Designing a minibinder for ketosteroid isomerase

The target was bacterial ketosteroid isomerase: MSVEITPASMEALIRRYFAACNAADYEGLTSCFTPDAVHYFPPGLPEIPWRGADVIARKWIWCVENLGSQWTIEKVLCSSTAPEAVIEWTHWKNKAGTALRGDEWYVFDTGTGLVKEIRAYYASPSDSSVPVSELAEFDYAGRGYHLTSP

The starting binder was: MINLTIELPEDYTLKDLKMALSMNQQGIKPDKYTLIVGGKEKSLSKVERTKDGDFIFELDGKEHII

Every structure and effect on binding described here was computed, and none was measured in an experiment.

The L8F, D16R and S22E variant, set against the starting binder, was predicted to be a far weaker binder. Originally, binder Leu8 had rested on target Asn66, while in the first helix Asp16 had hydrogen-bonded to target Trp62 and Ser22 had touched target Leu45. The variant could not be placed reliably, so no single replacement could be blamed. The starting binder remained the parent, meaning the best design so far and the basis for the next variant.

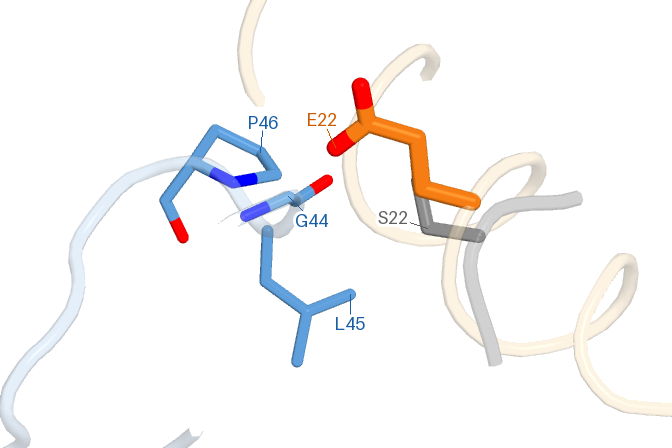
S22E is shown near target Gly44, Leu45 and Pro46, with the old side chain gray, the new one orange and target residues blue. These views use one predicted model apiece and draw its polar contacts as dashes; the description keeps to bonds found in a majority of the models.

With M23F and G53Y included, the binder was expected to outbind the parent by a wide margin. Binder Phe23 kept the methionine's contacts with target Leu45, Trp50 and Leu67 and its backbone hydrogen bond to Lys93, and also reached Trp60, Cys63 and His91. The ring probably filled this largely hydrophobic pocket more completely. On the fifth strand, binder Tyr53 lay against target Pro43 and Gly44, where glycine had made no lasting contact. Their contributions were not separated, and both replacements were carried forward.

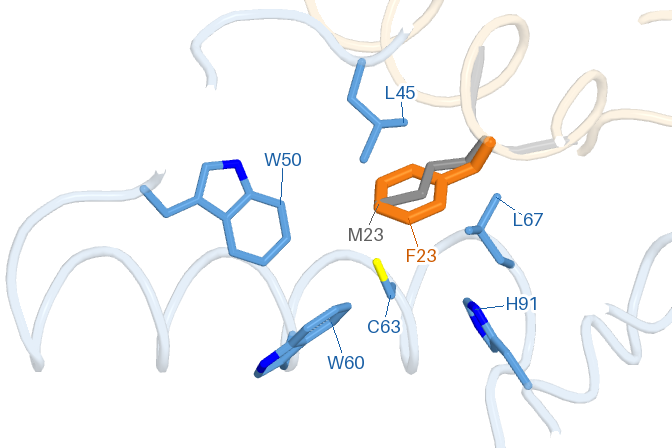
M23F is shown among target Leu45, Trp50, Trp60, Cys63, Leu67 and His91.

For predicted binding, K29R together with R49K was detrimental. Arg49, on the binder's fourth strand, had hydrogen-bonded to the backbone of target Gly44. The shorter lysine only grazed that residue, and binder Ser22 lost its bond to the same backbone. Binder position 29 gave up just a marginal contact with target Ser128, so the losses around Gly44 seemed the likelier cause. The parent was kept.

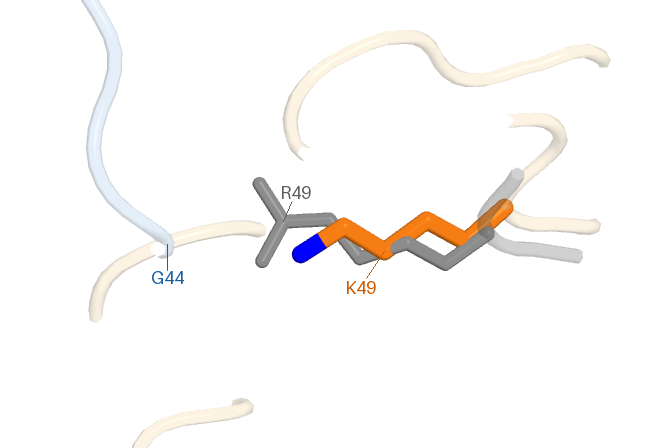
R49K is shown beside target Gly44.

When T5I, Q26S and K29R were introduced into the parent, modelled binding was weakened. Binder loop residue Gln26 had hydrogen-bonded to target Lys93 and Tyr122. Serine, presumably too short, lost both bonds, although it still touched target Leu100 and made a backbone hydrogen bond to Ser133. Binder Asp16 also lost its bond to target Trp62. Binder Ile5 stayed peripheral and Arg29 settled against target Ser128. None of the three was retained.

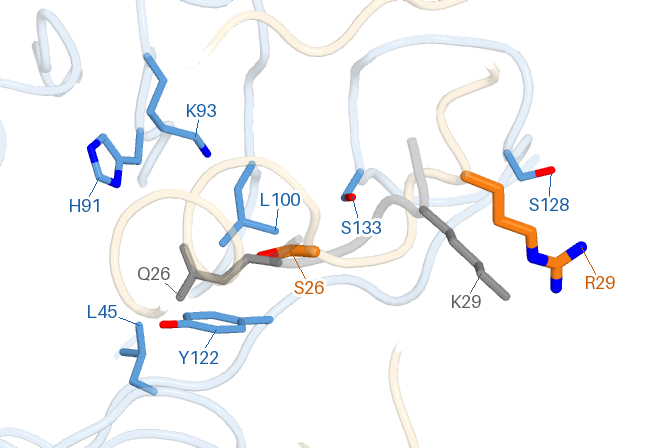
Q26S and K29R are shown with target residues including Lys93, Leu100, Tyr122, Ser128 and Ser133.

The D16I and Y53I variant was computed to be a much weaker binder than the parent and was dropped. Isoleucine could not reproduce the hydrogen bond from binder Asp16 to target Trp62, and it lacked the flat ring that binder Tyr53 had laid on target Pro43 and Gly44. Either loss might have mattered, but there was no dependable model of the complex to confirm this.

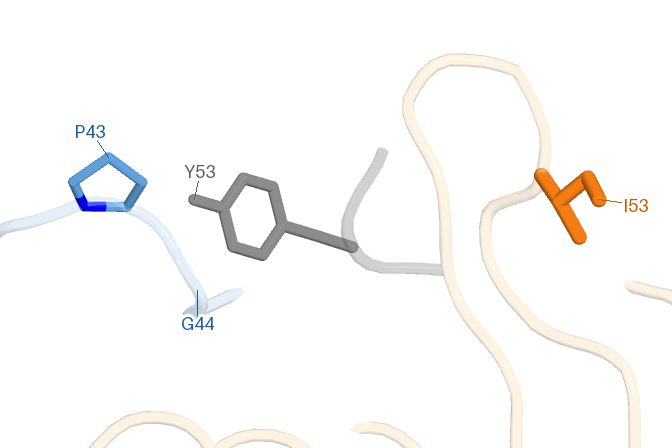
Y53I is shown near target Pro43 and Gly44, with the variant overlaid on the parent's pose.

With A20K and Q26E included, the binder was expected to fall far short of the parent, which stayed in place. Binder Ala20 had sat just within reach of target Trp62 and Leu67, plausibly an awkward place for a long, charged lysine. Glutamate at binder position 26 replaced a neutral amide with a charge beside target Leu100 and Tyr122. These remained inferences, since the variant's placement was uncertain.

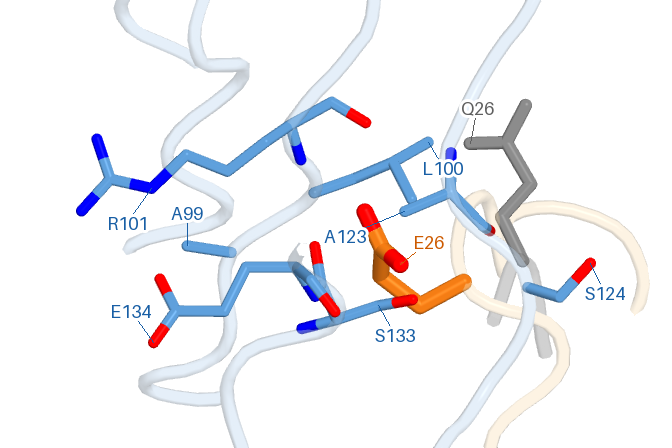
Q26E is overlaid on the parent's pose near target residues including Leu100, Arg101, Ser133 and Glu134.

For modelled binding, the combination of M19F, N24F and R49M was strongly detrimental. Binder Met19 had lain against target Pro46 and Trp62, and Asn24 had skirted target Leu67, Lys93, Ala96 and Thr98. Two rigid rings may have crowded this helix, while methionine at binder position 49 lacked arginine's donors for the target Gly44 backbone. No trustworthy arrangement emerged, and the replacements were discarded.

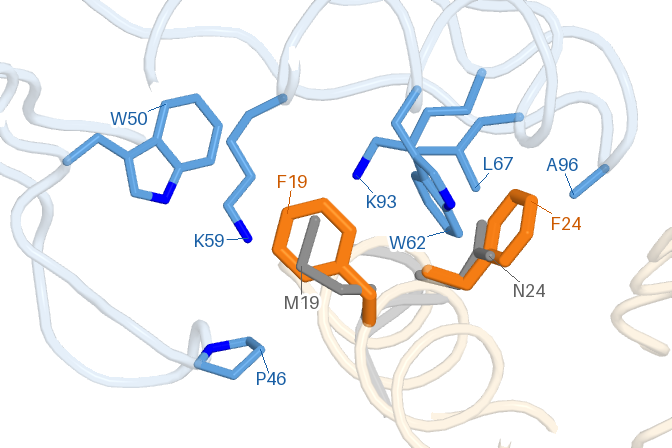
M19F and N24F are shown with target residues including Pro46, Trp62, Leu67, Lys93 and Ala96.

When D16V and K29M were introduced, predicted binding was greatly weakened. Binder Val16 lost the hydrogen bond to target Trp62 and scarcely reached it, and binder Leu8 left target Asn66. Binder Met29 found a new contact with target Pro125, but the pair was not kept. The result fitted a need for a hydrogen-bond acceptor at binder position 16, though Asp16 was never replaced alone.

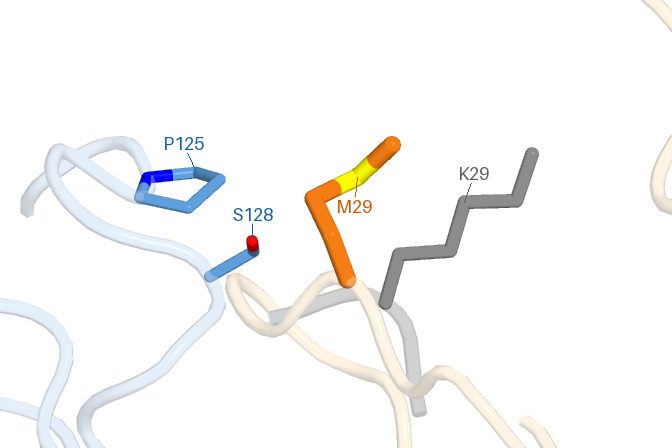
K29M is shown near target Pro125 and Ser128.

The K15E, F23I and I28V variant, compared with the parent, was predicted to be a far weaker binder. Binder Lys15 had formed a salt bridge with target Glu47, which glutamate would tend to repel. Isoleucine removed the binder's ring from the hydrophobic pocket, and valine shortened the side chain that had met target Thr98. With no reliable placement, these possible causes could not be separated, and the parent stood.

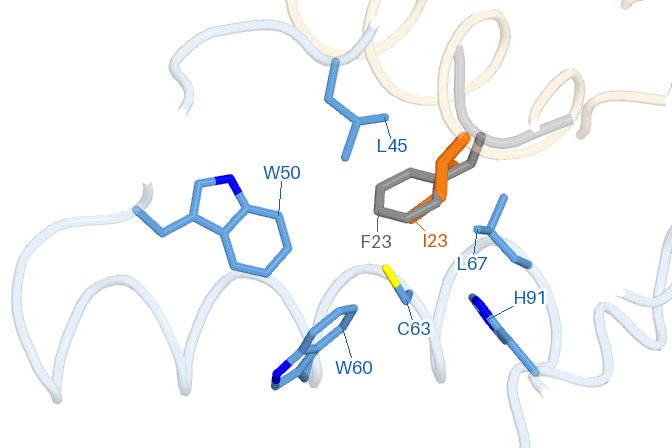
F23I is shown among target Leu45, Trp50, Trp60, Cys63, Leu67 and His91.

With E7K, P9K and M19R included, the binder was expected to underperform the parent severely. Binder Glu7 had touched target Lys95, Pro9 had brushed target Asn66, and Met19 had covered target Pro46 and Trp62. Added positive charge beside a lysine and on a nonpolar patch was a plausible cause, although the bound arrangement was unresolved. All three were dropped.

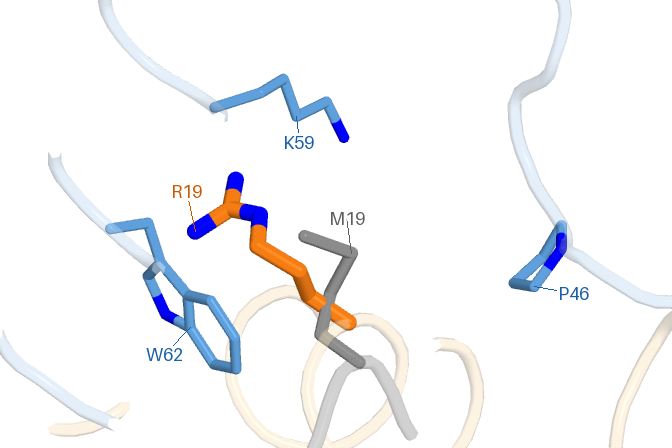
M19R is shown near target Pro46, Lys59 and Trp62.

For computed binding, M19I with F23L was highly detrimental. Both binder helix positions stayed hydrophobic, yet the variant found no convincing fit and was set aside. Shape therefore seemed to matter too: branched isoleucine may not have followed methionine's path along target Pro46 and Trp62, and leucine may have underfilled the pocket that phenylalanine had occupied.

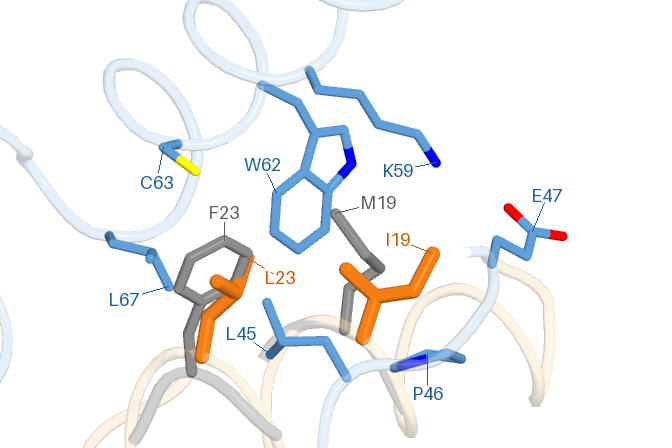
F23L and M19I are shown with target residues including Leu45, Pro46, Trp62, Cys63 and Leu67.

When Q25L, Q26H and I28R were introduced into the parent, predicted binding was improved. Where binder Ile28 had touched target Thr98, arginine reached along a target loop, contacting Ser128 and Pro131 and hydrogen-bonding to Ser133 and the backbones of Val130 and Pro131. Its length and several donors probably suited that loop. Binder His26 stayed against target Leu100 and Tyr122 without glutamine's hydrogen bonds, Leu25 only grazed target Ser133, and Asn24 gained a bond to target Thr98. The three replacements were carried forward together.

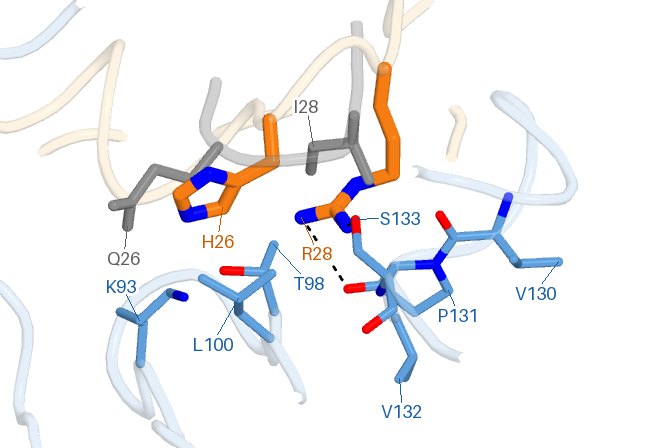
I28R and Q26H are shown with target residues including Thr98, Leu100, Val130, Pro131 and Ser133.

The K29E and E48K variant, set against this new parent, was modelled as a weaker binder and was not kept. Binder position 29 remained at the fringe of target Ser128, and binder position 48 had no stable target contact before or after. Binder Arg28 lost its hydrogen bond to target Ser133, suggesting an indirect effect.

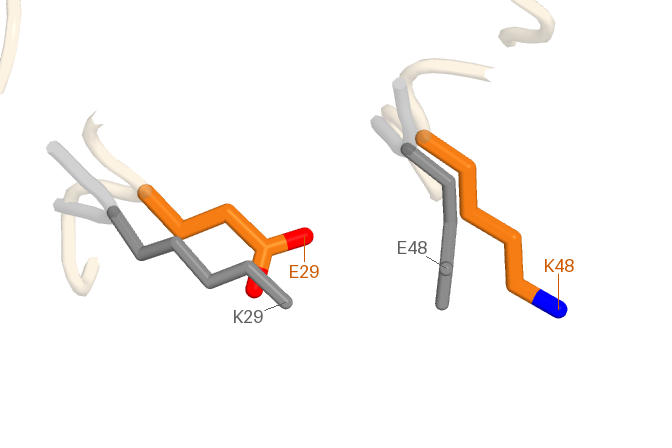
K29E and E48K are shown with no target residue close enough to draw.

With K29E and G39D included, the binder was expected to underperform the parent. Binder Glu29 hardly met target Ser128, Asp39 lay in a binder loop without lasting target contact, and binder Asn24 gained a contact with target Lys93. The contacts did not explain the decline. The parent was retained.

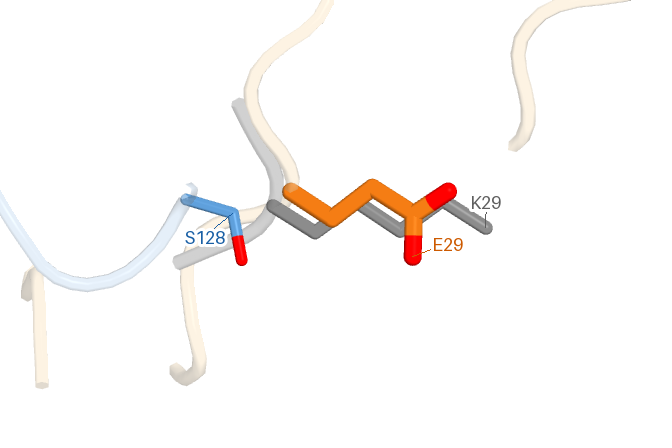
K29E is shown beside target Ser128.

For predicted binding, I2K together with K15T was beneficial. Binder Thr15 gave up the salt bridge to target Glu47 but still touched that residue and added target Pro46, while binder Leu8 regained contact with target Asn66. A compact side chain may have fitted this target loop more snugly. Binder position 2 made no steady target contact in either form, though a contribution could not be excluded. Both replacements entered the parent.

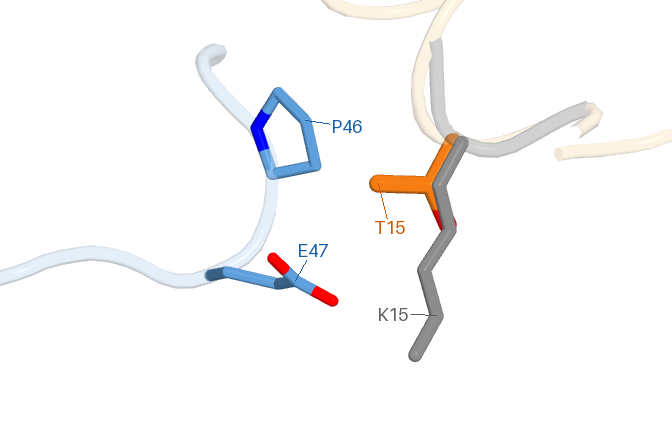
K15T is shown beside target Pro46 and Glu47.

When R28K and R49K were introduced, computed binding was weakened. Binder Lys28 touched target Ser133 but lost arginine's hydrogen bond to it and the contact with Pro131, and binder Lys49 no longer held target Gly44. Since charge was preserved, arginine's reach and hydrogen-bonding geometry probably mattered at one or both sites. Neither replacement was adopted.

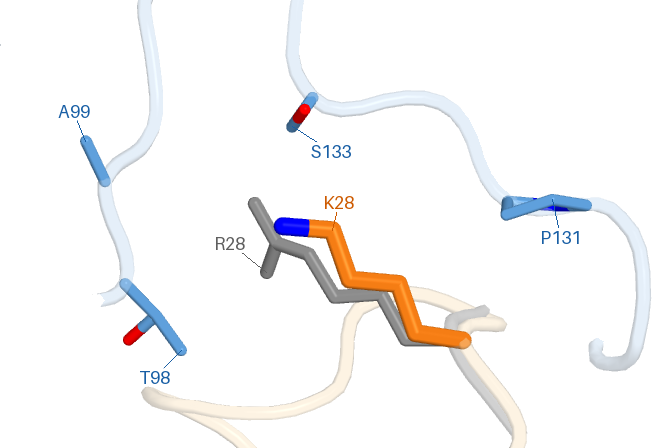
R28K is shown near target Thr98, Ala99, Pro131 and Ser133.

The best design overall carried I2K, K15T, M23F, Q25L, Q26H, I28R and G53Y. It was predicted to bind far better than the starting binder, with a confidently modelled interface. Its sequence was: MKNLTIELPEDYTLTDLKMALSFNLHGRKPDKYTLIVGGKEKSLSKVERTKDYDFIFELDGKEHII

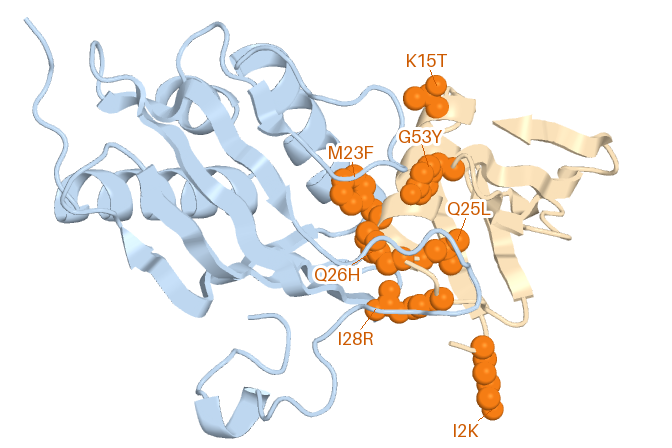
The whole final complex is shown with the target pale blue, the binder pale orange and side chains that differ from the start as orange spheres.

The predictions favored a binder helix with aromatic Phe23 in the pocket formed by target Leu45, Trp50, Trp60, Cys63, Leu67 and His91. On the same helix, they favored flexible Met19 and hydrogen-bonding Asp16 against target Trp62, compact Thr15 by target Pro46 and Glu47, and small polar Ser22 and Asn24 bonding to target Gly44 and Thr98. Around this core they favored rings, with binder His26 on target Leu100 and Tyr122 and binder Tyr53 on target Pro43 and Gly44, and long hydrogen-bond donors, with binder Arg28 reaching target Ser133 and binder Arg49 the target Gly44 backbone.

In the binder, the predictions argued against branched aliphatic residues at 16, 19, 23 or 53, arginine at 16 or 19, phenylalanine at 19 or 24, lysine at 20, 28 or 49, and glutamate at 15, 22, 26 or 29. Because every variant combined replacements, each of these single-position preferences remained an inference.